# Tuning a minibinder against a Halobacillus DUF1499 protein

The target is a DUF1499 domain-containing protein from Halobacillus, possibly a single domain of it.

Target sequence: MAKEWLGVRNGELAPCPNSPNCISTQAQRPPQKMESLPFFHDKDGAKNVILNIIGAEKGTEIQSQHEDYLHVVFTSKFLKFKDDVEFYFDQLEERVHFRSASRVGCIDFGVNRKRMERISKEYLDQMKGASS

Its site includes a loop carrying K77, F78 and L79, flanked by strand residues S76, K80 and F81. A second loop runs from V104 to F109, followed by V111 and K114 in a helix. The binder is a helical, 94-residue miniprotein.

Starting binder: MSFEDFLDEALRRIKKGKDKLSEYFSIAKNLDAYLDEEMEKFKGDAKKLEVLEKQMEKLADKVQKVKGDKDEDKAEELRALLYQVFNEVKKVVQ

Co-folded model of the target and the binder:
Amino acid sequence: MAKEWLGVRNGELAPCPNSPNCISTQAQRPPQKMESLPFFHDKDGAKNVILNIIGAEKGTEIQSQHEDYLHVVFTSKFLKFKDDVEFYFDQLEERVHFRSASRVGCIDFGVNRKRMERISKEYLDQMKGASS
Amino acid sequence: MSFEDFLDEALRRIKKGKDKLSEYFSIAKNLDAYLDEEMEKFKGDAKKLEVLEKQMEKLADKVQKVKGDKDEDKAEELRALLYQVFNEVKKVVQ
Repeated sequence: MAKEWLGVRNGELAPCPNSPNCISTQAQRPPQKMESLPFFHDKDGAKNVILNIIGAEKGTEIQSQHEDYLHVVFTSKFLKFKDDVEFYFDQLEERVHFRSASRVGCIDFGVNRKRMERISKEYLDQMKGASS
Repeated sequence: MSFEDFLDEALRRIKKGKDKLSEYFSIAKNLDAYLDEEMEKFKGDAKKLEVLEKQMEKLADKVQKVKGDKDEDKAEELRALLYQVFNEVKKVVQ
């Protein structure tokens, strides 16, 4: 079984394993796939909005940060399970890609996807509000 | 998702699952994630929320102690704690 790696390789985040506990904007299978987010202005603006959203979340910690990449760990309140959430800011396509994967391979009731859907909505709302 | 939707799925898995500890562990993990997302939206009084948090802490302690175990007695204790948390969530979601 190949281990999941973290980071960006050749413009791609790691593929999701055949597991319900991973979602990605670069996934091929619909249960794991989500839509990438657009830059509204530039890469730095997109990254700053993501950082602001993450900074407002409880149980988050930025593990590493590079010019076009963020690795954030979400830790649950009670059981202290950790999810690895990665963002790749693709300058060439002007898209924000992300991947969210639980470290423990349990059946997922869709709550992890709901989290990324909420973050995506908040990102889009903030970018639209900023352009007014 | 409503708690009713979460509970329907959890109860279905409790009745269906053959590997009781694995299913109960998975349900507990998903319950923790559900509460992370929804708990600040609850309208219950502060006392009921405090009881819910204490019950969830008891469940979490038990999960850590039985992780990887296959003992049926430990599975039954975990199931009982799950139901206690379910009942406390019902009191606050109205």

Every structure here, and every gain, loss or tie, is computed rather than measured. Each round mutates the baseline, the best design so far, and mutated positions always belong to the binder.

## Round 1

What follows from D to M at position 19 and F to L at position 25? D19 has no steady target contact, while F25 rests against the target's F81, V104 and C106.

The design scores above the start and becomes the baseline. M19 grazes target I107 and L25 grazes F81, while binder Y34 gains packing on F109 and V111. The mutated residues' own contacts do not explain the gain.

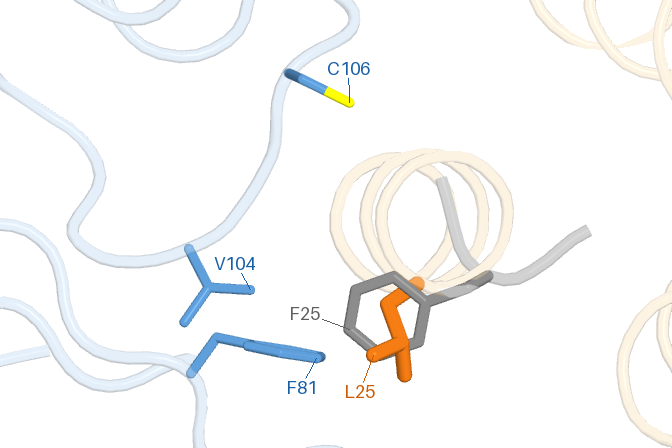
F to L at position 25 near target F81, V104 and C106, with the old side chain gray, the new one orange and target residues blue. These views use one predicted model apiece and draw its polar contacts as dashes; a bond that most other predictions lack is treated as absent in the text.

## Round 2

How does the binder take D to K at position 32, E to Q at 38 and A to S at 60? D32 hydrogen-bonds to target S76 and the backbone of K77, F78 and L79. E38 has no steady partner, and A60 brushes F78 and L79.

It scores far below the baseline, and no reliable bound arrangement emerges. Lysine is the likeliest cause, since it cannot accept hydrogen bonds from backbone NH groups as a carboxylate can.

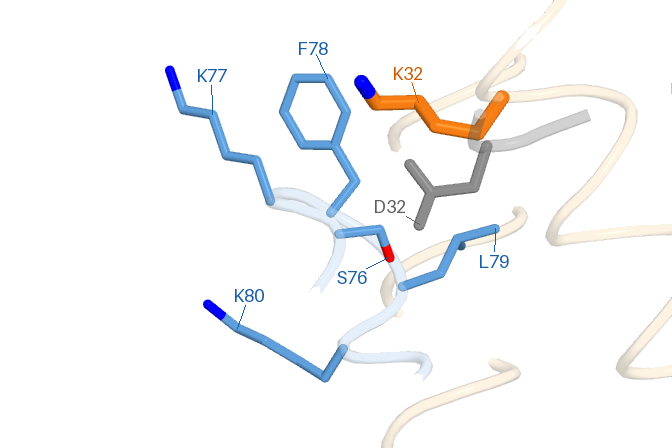
D to K at position 32, with target S76 through K80.

## Round 3

What about N to A at position 30, D to E at 32 and K to R at 67? N30 lies against target F109 and V111, D32 holds the S76 to L79 stretch, and K67 just reaches L79, K80 and F81.

This trio scores above the baseline and is carried forward. A30 still meets F109, and E32 preserves the aspartate's hydrogen bonds. R67 bonds to the backbone of L79 and K80 and leans on F81. Its broad guanidinium group suits both jobs and may supply the gain, though it is not tested alone.

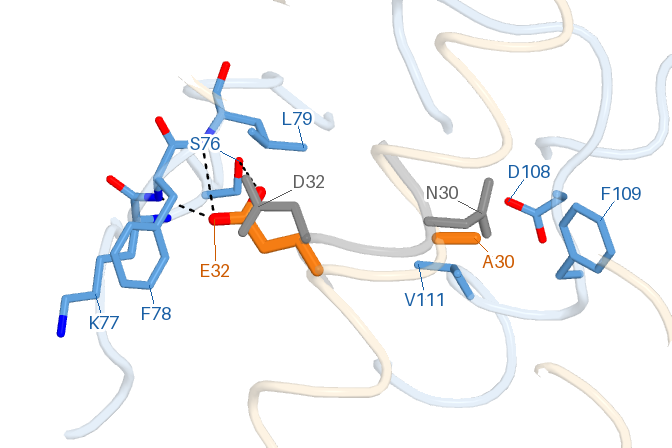
D to E at position 32 and N to A at 30, with target S76 through L79, D108, F109 and V111.

## Round 4

Where do Y to L at position 34 and A to V at 60 lead? Y34 hydrogen-bonds to the target's F109 backbone and packs against V111 and K114. A60 touches F78.

The pair lands far below the baseline. L34 keeps the packing but has no hydroxyl for the hydrogen bond. V60 reaches both F78 and L79, so the missing bond, crowding at 60, or both may be responsible.

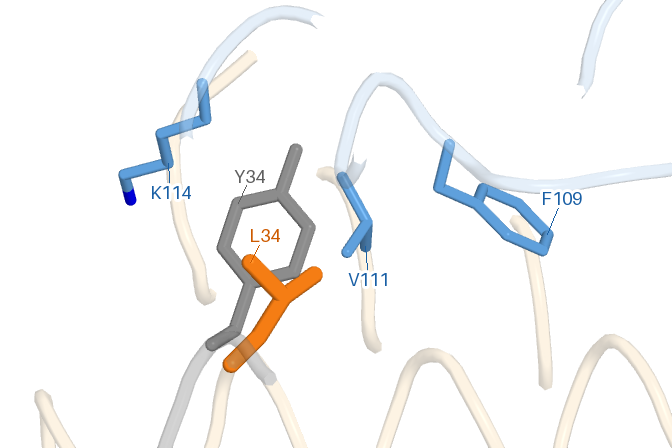
Y to L at position 34, with target F109, V111 and K114.

## Round 5

What comes of F to W at position 6 and V to M at 63? F6 sits against target F109, and V63 against F81.

The result scores far below the baseline. W6 retains F109 and M63 adds L79, but binder K29 loses its hydrogen bond to S102, and binder L25 and L59 lose packing. The larger side chains may displace their neighbors.

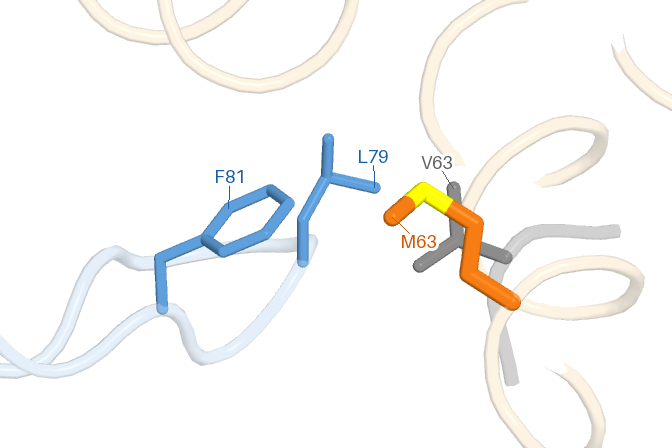
V to M at position 63, with target L79 and F81.

## Round 6

How do S to W at position 22 and M to W at 56 fare? S22 skims target C106, while M56 lies on F78 and L79.

Together they score far below the baseline. W22 covers G105 and C106, and W56 keeps the methionine's partners, but binder E23 leaves I107 and binder E57 leaves F78. Rigid indole rings may be too bulky at one or both sites.

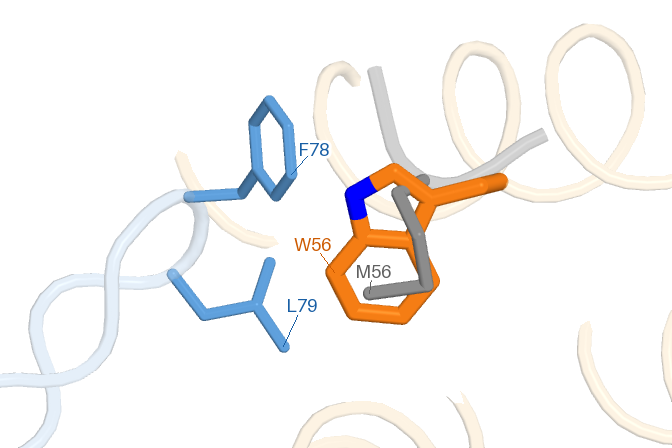
M to W at position 56, with target F78 and L79.

## Round 7

What happens with E to S at position 23, A to S at 60 and R to L at 67? E23 packs against target C106 and I107, and A60 against F78. R67 bonds to the L79 and K80 backbone and contacts F81.

The score falls far below the baseline. S60 gains a hydrogen bond to the F78 backbone, but S23 only grazes its partners and L67 has no lasting contact. The new bond apparently cannot make up for those losses.

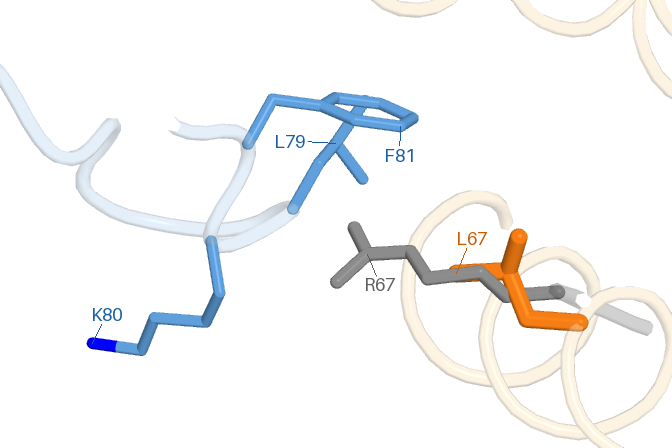
R to L at position 67, with target L79, K80 and F81.

## Round 8

What is the effect of A to T at position 10 and V to I at 63? A10 contacts target F109, and V63 contacts F81.

This design scores below the baseline. T10 hardly meets F109, while I63 adds L79. Binder K29 and Y34 lose their hydrogen bonds to S102 and F109. As in round 5, a larger residue at 63 accompanies loss of the S102 bond, hinting at limited room.

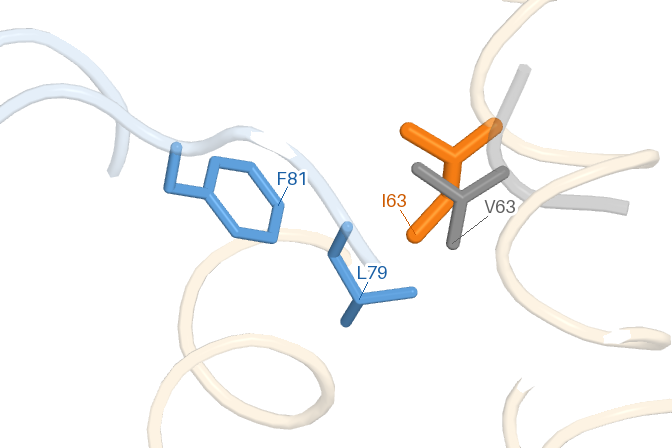
V to I at position 63, with target L79 and F81.

## Round 9

How does the design respond to S to I at position 22 and E to D at 32? S22 lightly touches target C106, and E32 bonds to S76 and the K77 to L79 backbone.

It scores above the baseline, and both mutations stay. I22 settles against G105, whose lack of a side chain may leave room for it. The restored D32 keeps the same bonds, while binder D36 and M39 regain K77 and F78. Either the new packing or the shorter acid could account for the gain.

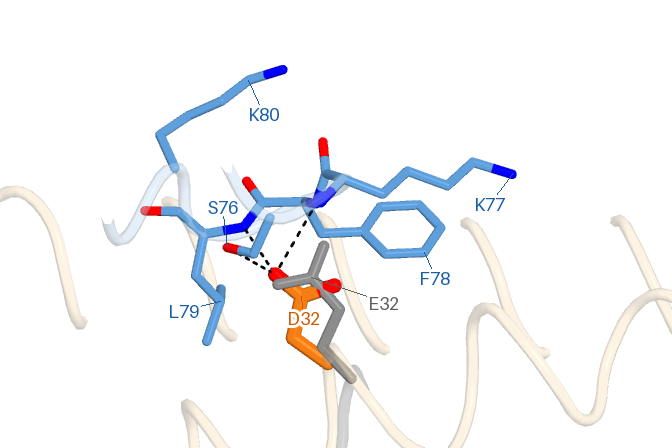
E to D at position 32, with target S76 through K80.

## Round 10

What do S to N at position 26 and A to N at 28 bring? S26 hydrogen-bonds to the target's C106 backbone and rests on I107. A28 grazes L79.

They put the score far below the baseline. N26 loses that bond and only skims V104 through I107. N28 presses on L79, while binder E53 and L59 lose F78 and L79. Both spots may be too tight for an amide.

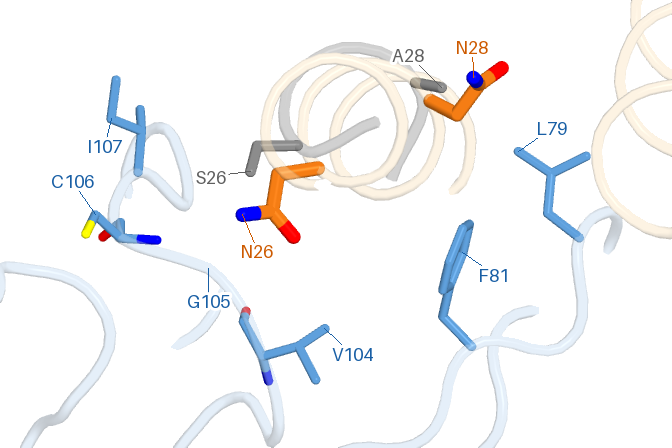
S to N at position 26 and A to N at 28, with target L79, F81 and V104 through I107.

## Round 11

What results from A to Q at position 10, A to F at 33 and Y to D at 34? A10 brushes target F109, and A33 touches V111. Y34 bonds to the F109 backbone and packs against F109, V111 and K114.

The combination scores below the baseline. Q10 meets F109, F33 extends to T75 and S76, and D34 forms a salt bridge with K114. These gains may not repay the loss of tyrosine's ring and hydrogen bond.

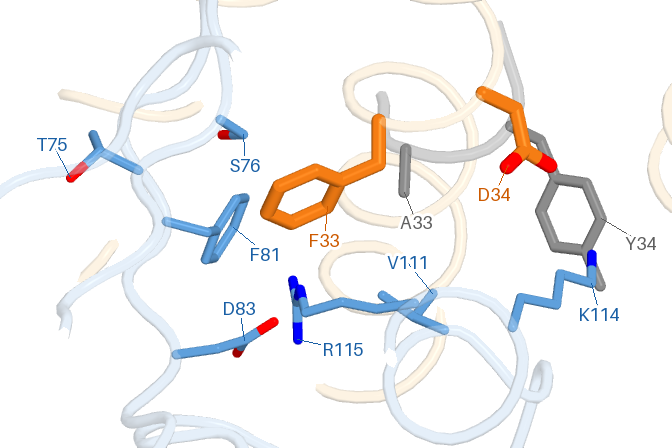
A to F at position 33 and Y to D at 34, with target T75, S76, F81, D83, V111, K114 and R115.

## Round 12

How do R to K at position 13 and A to E at 28 play out? R13 lies against target F109, and A28 just reaches L79.

The design comes in far below the baseline. K13 still meets F109, E28 contacts F81, and binder L59 loses L79, as in round 10. A larger polar residue at 28 may disturb this hydrophobic patch, although the contacts leave the size of the drop unexplained.

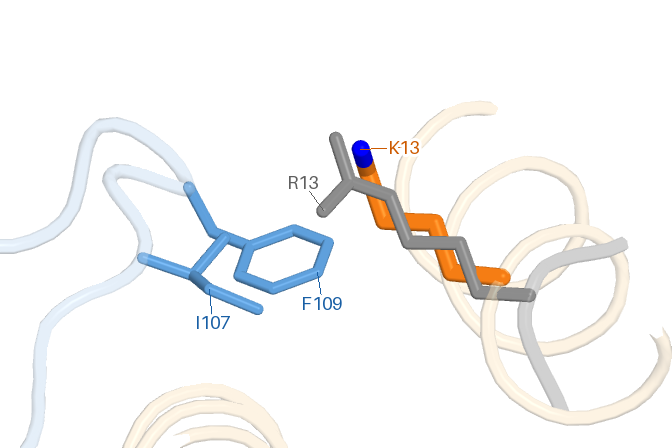
R to K at position 13, with target I107 and F109.

## Round 13

Where does the binder stand after K to L at position 15, E to S at 23 and R to S at 67? K15 has no regular target contact. E23 rests on target C106 and I107, and R67 engages L79, K80 and F81.

It scores below the baseline. Neither L15 nor S67 holds the target, and S23 makes only glancing contact. This echoes round 7, but positions 23 and 67 change together both times, so their effects cannot be separated.

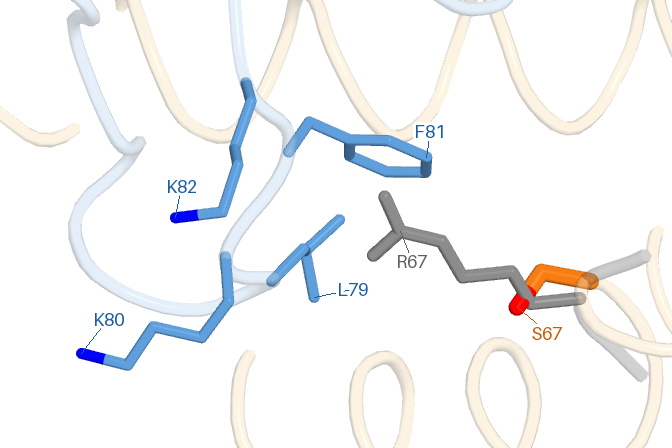
R to S at position 67, with target L79 through K82.

## Round 14

What follows from D to S at position 32 and A to M at 60? D32 bonds to target S76 and the K77 to L79 backbone, while A60 skims F78 and L79.

The score ends up below the baseline. S32 keeps the S76 and L79 bonds but drops those to K77 and F78, suggesting that a hydroxyl only partly replaces a carboxylate. M60 packs against F78 and L79, yet binder R67 loses its backbone bonds, perhaps through crowding.

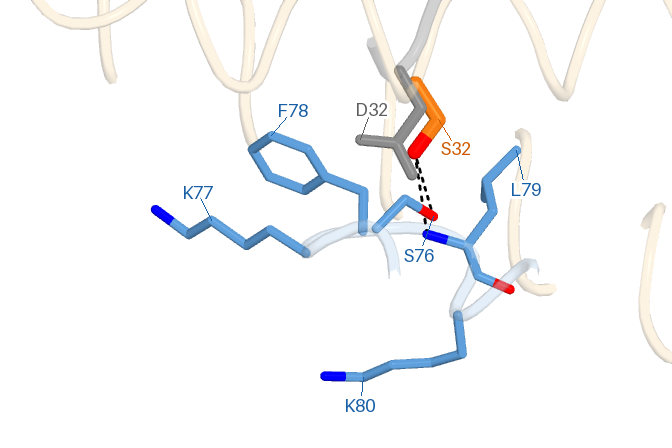
D to S at position 32, with target S76 through K80.

## Round 15

What about I to V at position 22 and E to L at 23? I22 touches target G105, and E23 touches C106 and I107.

The design scores about level with the baseline, which stays in place. V22 meets G105 and C106, and L23 keeps C106. Medium-sized side chains seem to serve here, with no evident need for a charge at 23.

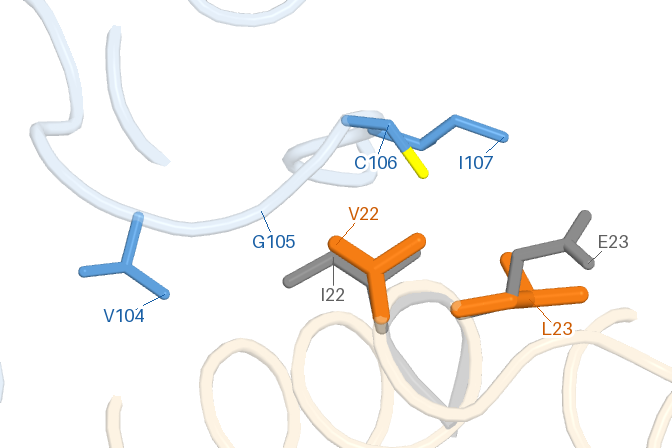
I to V at position 22 and E to L at 23, with target V104 through I107.

## Round 16

What comes of F to K at position 6, D to Y at 36 and E to Q at 37? F6 packs against target F109 and D36 against K77, while E37 forms a salt bridge with K114.

These score far below the baseline. K6 bonds to the F109 backbone, Y36 spreads over K58, S76 and K77, and Q37 touches R118 with the salt bridge gone. Giving up aromatic packing and removing acids from a lysine-rich edge are both plausible costs.

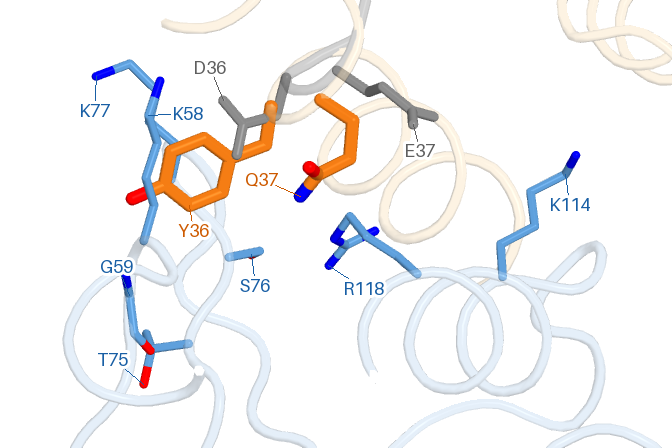
D to Y at position 36 and E to Q at 37, with target K58, G59, T75, S76, K77, K114 and R118.

## The best design and what the target wants

The round 9 design is the best overall, scoring far above the start with a confidently predicted interface. It carries the mutations M19, I22, L25, A30 and R67, with position 32 back at aspartate.

Final binder: MSFEDFLDEALRRIKKGKMKLIEYLSIAKALDAYLDEEMEKFKGDAKKLEVLEKQMEKLADKVQKVRGDKDEDKAEELRALLYQVFNEVKKVVQ

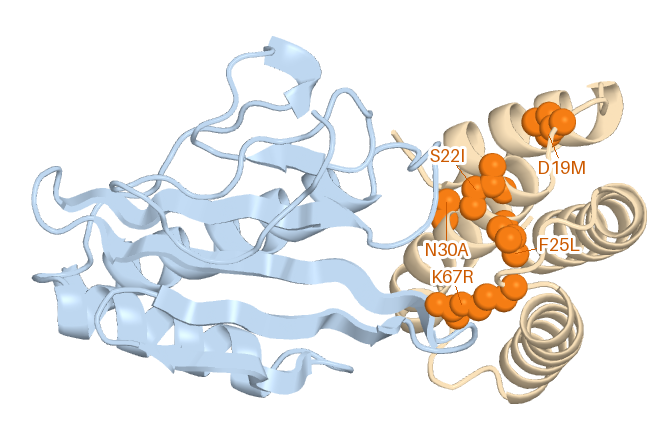
The final complex, with the target pale blue, the binder pale orange and side chains that differ from the start as orange spheres.

Mutations always come in groups, so preferences at single positions are inferences. At target S76 to F81, the predictions favor a carboxylate at binder position 32 and arginine at 67, both bonding to backbone. Binder M56, L59 and V63 supply hydrophobic packing around them, with alanines at 28 and 60 leaving room.

Along target G105 to K114, the predictions favor a medium aliphatic residue at binder position 22, serine at 26 and tyrosine at 34, with binder F6, R13 and A30 against target F109. Binder K29, E37 and E40 pair with the opposite charges of target D83, K114 and K58.

The predictions argue against lysine at binder position 32, larger residues at 28, 60 or 63, and giving up the backbone hydrogen bonds made from 26, 34 and 67. Extra contacts from bigger side chains repeatedly fail to pay when those already in place are disturbed.